The target is small ribosomal subunit protein bS6, from bacteria.

Target sequence: MRTYETVVILHPDLIGDELTAQIDKLKGYLEGEQAEILNIDNWGSRKLAYLVRKQPRGTFVLYIYQAPAAAIAEFERRLRIEDSVLKFQTVQLEKGYQAPAEPVAEESEEETASPVAETETAEGEATA

Starting binder: GPEEEEIARYWELRKQIMILFFQNHLPEFRERLGFARLTRFSVAELEAALAELRAEIKRREAQ

Every structure and outcome here is a computer prediction of the interface, with nothing measured in a laboratory.

## Design 1

Does K15M+I19W strengthen or weaken the complex? It is predicted to weaken it greatly, so the starting binder remains the template, the best design so far. In the binder's first helix, K15 and I19 rest against target W43, and I19 also meets target R46. Tryptophan may be too bulky here, but the variant has no reliable pose to show what happens.

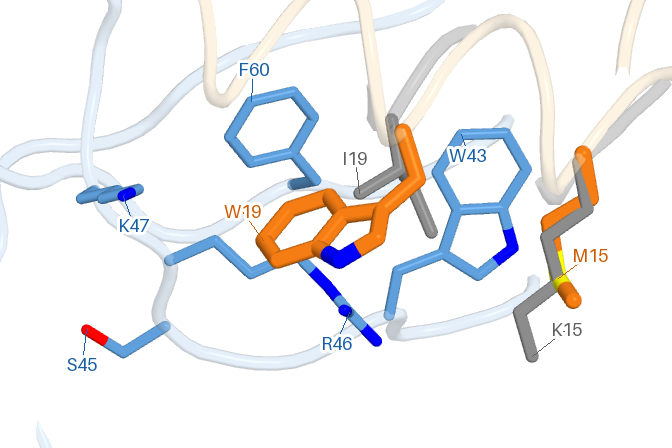
I19W+K15M laid onto the template's pose near target W43 and R46, with old side chains gray, new ones orange and target residues blue. These views use one predicted model apiece and draw its polar contacts as dashes; some don't hold up in repeat predictions, and the text doesn't count them.

## Design 2

Would A8L+F35H disrupt binding? No, predicted binding looks undisturbed, and the template stays. Leucine touches target P100 just as alanine does. In the binder's third helix, F35 lies against target Q89, while histidine also reaches V91 and hydrogen-bonds to E5, without a net benefit.

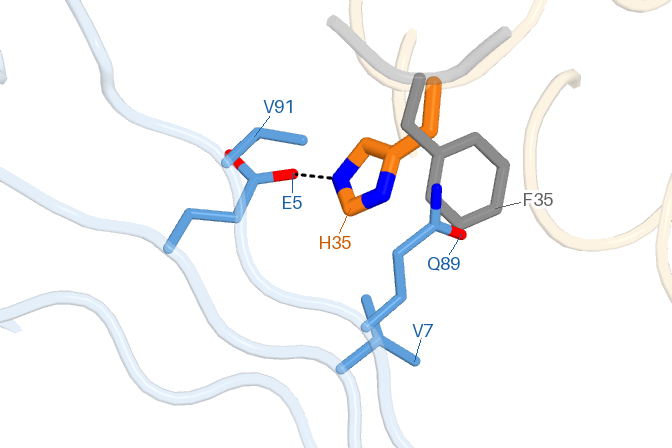
F35H with target E5, V7, Q89 and V91.

## Design 3

What does Y10F+H25D mean for target engagement? Probably no change, so neither substitution is kept. Binder position 10 makes no lasting contact either way. In the loop after the first helix, aspartate preserves histidine's contact with target Y50 and adds a salt bridge to target K87, yet the design fares no better.

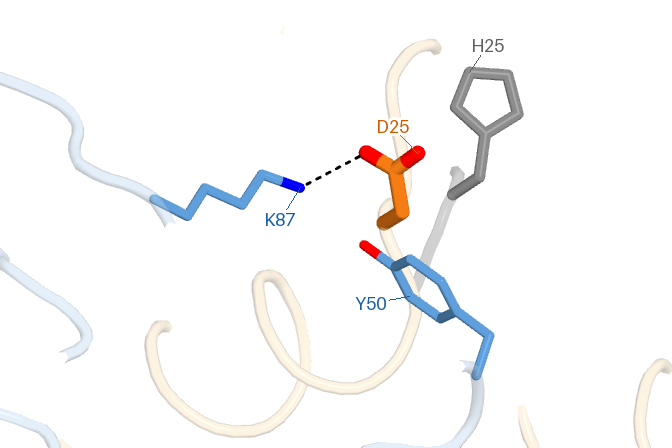
H25D near target Y50 and K87, with the old binder laid onto the new pose.

## Design 4

Does Q23E+F35M strengthen or weaken the complex? It strengthens the modelled complex and becomes the template. Binder position 23 only grazes target R46 through A49, before and after. Methionine retains phenylalanine's contact with target Q89 and adds E5, V7 and V91, although binder W11 loses a hydrogen bond to target Q98. A flexible side chain may fit these strands better than a rigid ring, though E23 could contribute too.

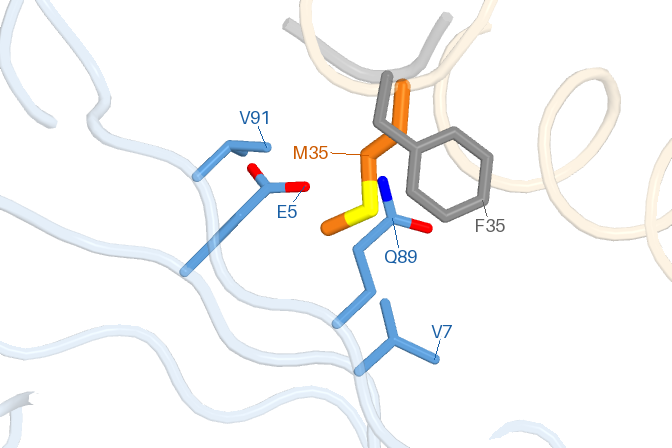
F35M with target E5, V7, Q89 and V91.

## Design 5

Would I19L+E23D disrupt binding? Yes, predicted binding is severely disrupted, and both substitutions are dropped. No dependable pose emerges. Binder E23 hardly touches the target, whereas I19 sits against target W43 and R46. Together with design 1, this suggests that isoleucine's particular shape matters, although neither design changes it alone.

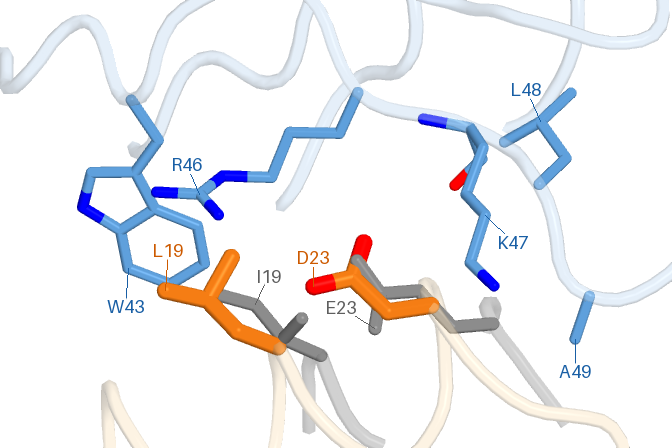
E23D+I19L with target W43, R46, K47, L48 and A49.

## Design 6

How does I7L+T39E affect engagement? Probably very little, and the template stands. Leucine preserves the contacts with target Q98 and P100. Binder T39 touches target V91 and L93, while glutamate gives up V91 and hydrogen-bonds to the backbone of target E94 and K95. Its negative charge lies close to that of E94, which may offset the new bonds.

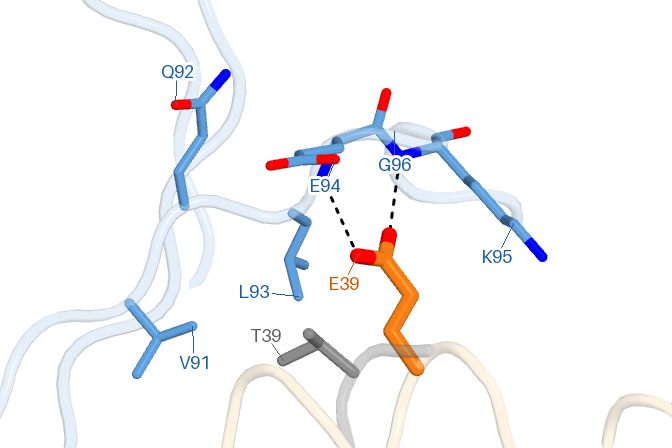
T39E with target V91 through G96.

## Design 7

Does E4V+N24Q strengthen or weaken the complex? The prediction is a weaker complex, so neither is kept. Binder E4 reaches target A101, but the shorter valine finds no steady partner. Position 24 merely brushes target A49 in either form. Binder M35 and T39 also lose contacts, so the cost may be spread across the interface.

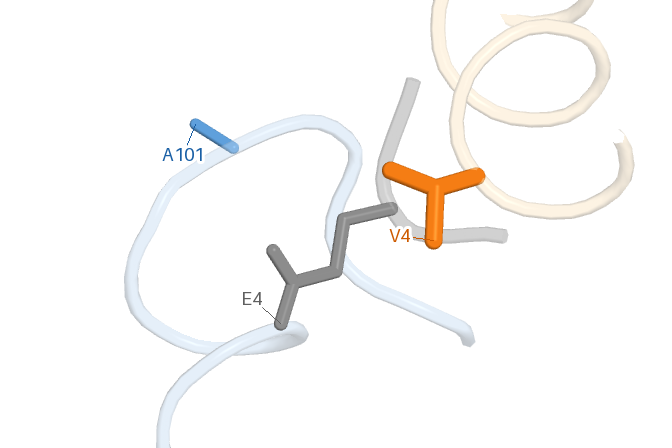
E4V with target A101.

## Design 8

Would M18I+H25D disrupt binding? No, predicted binding improves greatly, and this becomes the template. Isoleucine lies against target W43 as methionine does, position 25 only skims target A49 either way, and binder W11 regains its hydrogen bond to the target Q98 backbone. H25D brings no gain in design 3, which hints that the stiffer isoleucine matters, but that design has a different background. The contacts do not explain so large a gain.

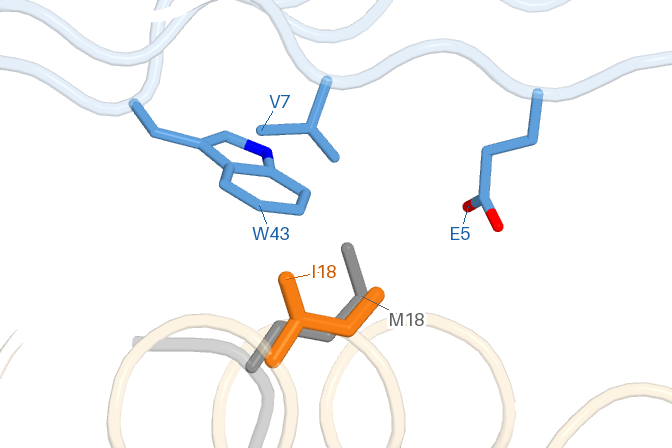
M18I with target E5, V7 and W43.

## Design 9

What follows for engagement from G1S+F22E? It is probably stronger, and both substitutions enter the template. Binder position 1 has no steady target contact. Glutamate keeps phenylalanine's contacts with target I9, F60 and K87, along with its backbone hydrogen bond to A49, and adds a salt bridge to K87. The site seems to suit a side chain that lies along a hydrophobic patch and ends in a negative charge.

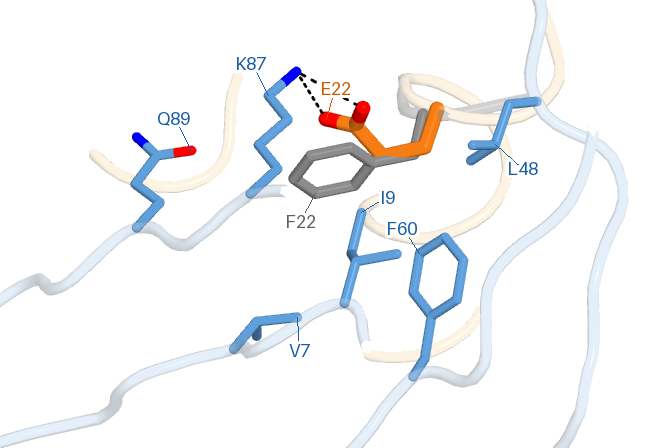
F22E with target V7, I9, L48, F60, K87 and Q89.

## Design 10

Does E22M+E23Q strengthen or weaken the complex? It weakens the predicted complex and is set aside. Methionine touches more of the target, adding V7, F88 and Q89, but cannot form the K87 salt bridge. Binder Q23 hydrogen-bonds to the backbone of target K47 and A49, where E23 simply leans on K47. The pose shifts, and binder M35 loses target E5 and V7. The extra contacts apparently cannot repay these losses.

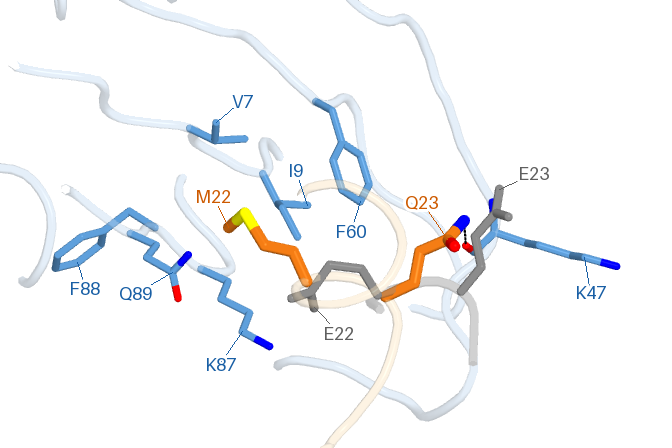
E22M+E23Q with target V7, I9, K47, F60, K87, F88 and Q89.

## Design 11

Would E4F+I18V disrupt binding? No, modelled binding is about the same, and the template is unchanged. Phenylalanine keeps target A101 and adds E102, while valine keeps target W43 and adds V7. Valine branches next to the backbone as isoleucine does, which may explain why it is tolerated.

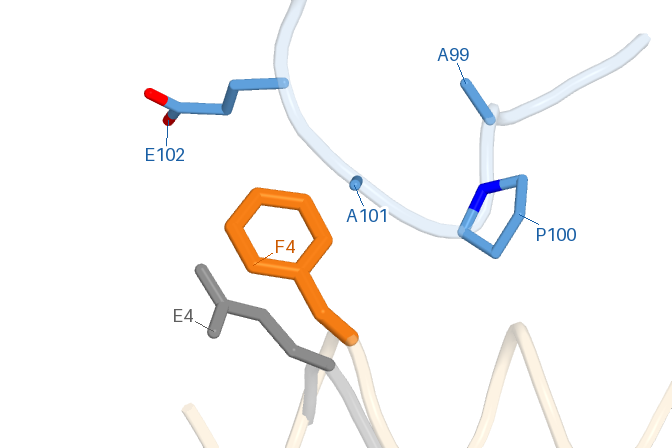
E4F with target A99, P100, A101 and E102.

## Design 12

What does I7R+E23Q do to engagement? It probably weakens it, so both are discarded. Binder I7 contacts target Q98 and P100, but arginine holds only Q98. Q23 barely reaches target K47, and binder W11 loses its hydrogen bond to Q98. Losing either the nonpolar contact with proline or the negative charge near lysine could be responsible.

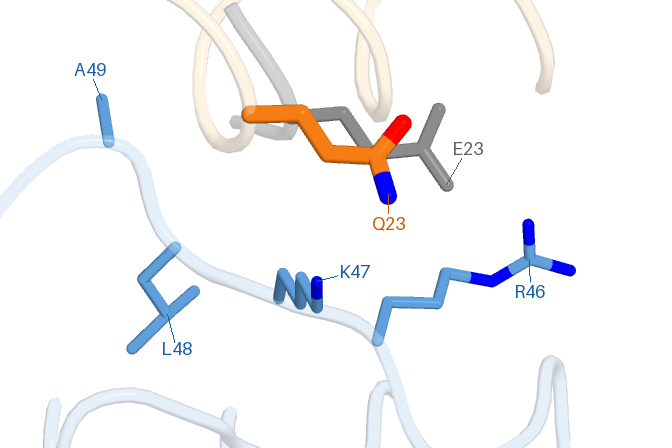
E23Q with target R46, K47, L48 and A49.

## Design 13

Does I7R+E22M strengthen or weaken the complex? It is computed to weaken it sharply, and the template stays. Arginine hydrogen-bonds to target Q98 but again leaves P100. Methionine spreads over the target strands while giving up the K87 salt bridge and the A49 backbone bond, which binder E23 now makes. As in design 10, binder M35 loses target E5 and V7, suggesting that M22 unsettles the nearby packing.

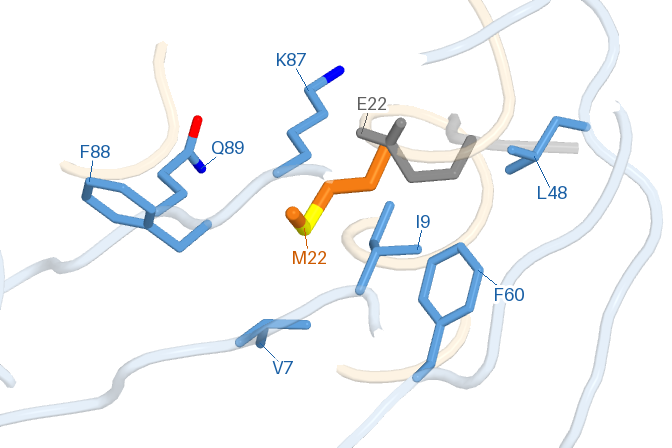
E22M with target V7, I9, L48, F60, K87, F88 and Q89.

## Design 14

Would N24F+M35N disrupt binding? Yes, predicted binding is weaker, and neither is carried forward. Phenylalanine gains a contact with target K47 that binder N24 lacks. N35 hydrogen-bonds to target E5 and still touches V91, but loses methionine's reach to V7 and Q89. Binder W11 also loses its Q98 bond. Broad coverage at position 35 seems more valuable than a hydrogen bond.

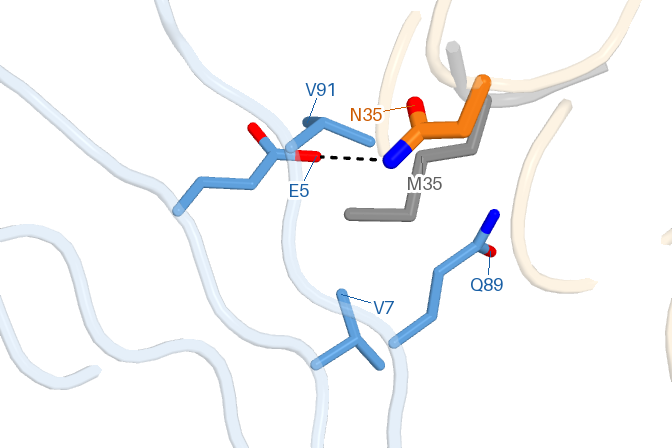
M35N with target E5, V7, Q89 and V91.

## Design 15

What is the consequence of I7R+A36P for engagement? Probably weaker engagement, so the template holds. Arginine once more trades target P100 for a hydrogen bond to Q98. Binder position 36 has little target contact either way, but proline may distort the third helix, where neighboring M35 loses target E5 and V7.

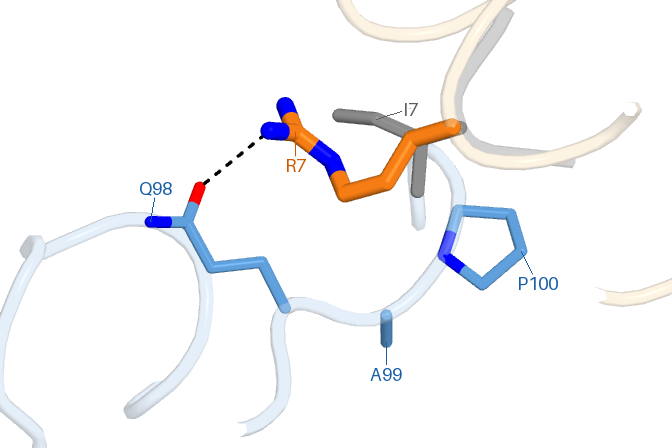
I7R with target Q98, A99 and P100.

## Design 16

Does W11T+R14N strengthen or weaken the complex? It is expected to weaken it drastically, with no trustworthy pose, and is not kept. Binder W11 nestles against target I64, L93 and Y97 and hydrogen-bonds to the Q98 backbone, while binder R14 forms a salt bridge with target E5. Threonine is probably too small to fill that space, and asparagine has no charge. The two losses cannot be separated.

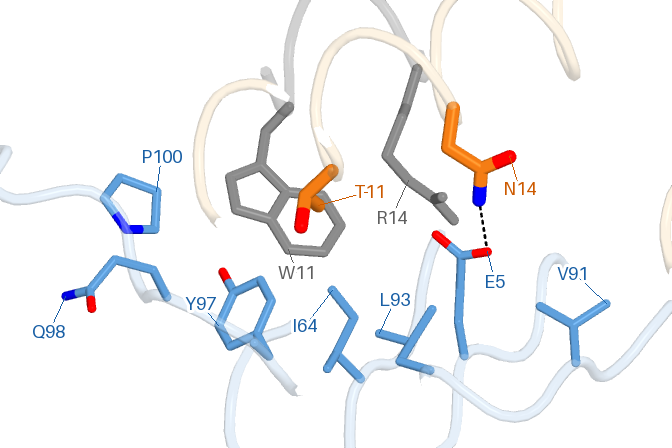
W11T+R14N with target E5, I64, V91, L93, Y97, Q98 and P100.

## What the target favors

The best binder is design 9, which carries G1S+M18I+F22E+Q23E+H25D+F35M. It has a confidently modelled interface and is predicted to bind far better than the starting binder.

Final binder: SPEEEEIARYWELRKQIIILFEENDLPEFRERLGMARLTRFSVAELEAALAELRAEIKRREAQ

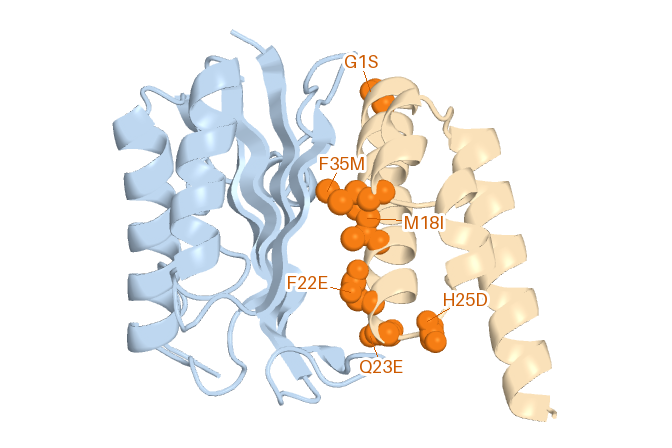
The final complex, with the target pale blue, the binder pale orange and side chains that differ from the start as orange spheres.

The predictions favor an interface carried mainly by the binder's first helix. It offers nonpolar isoleucine or leucine at position 7 for target P100, a large aromatic W11 for target I64, L93 and Y97, and a positive R14 for target E5. Around target W43, it presents K15, isoleucine or valine at 18, and isoleucine at 19. Acidic E22 pairs with target K87, with E23 beside target K47. From the third helix, flexible M35 covers the target strands and R40 pairs with target E94.

Since substitutions always come in pairs, individual effects remain inferences. The predictions argue against shrinking binder W11 and R14, replacing I19, neutralizing E22 or E23, and placing arginine at 7, asparagine at 35 or proline at 36. They also show that extra contacts alone need not make a better design.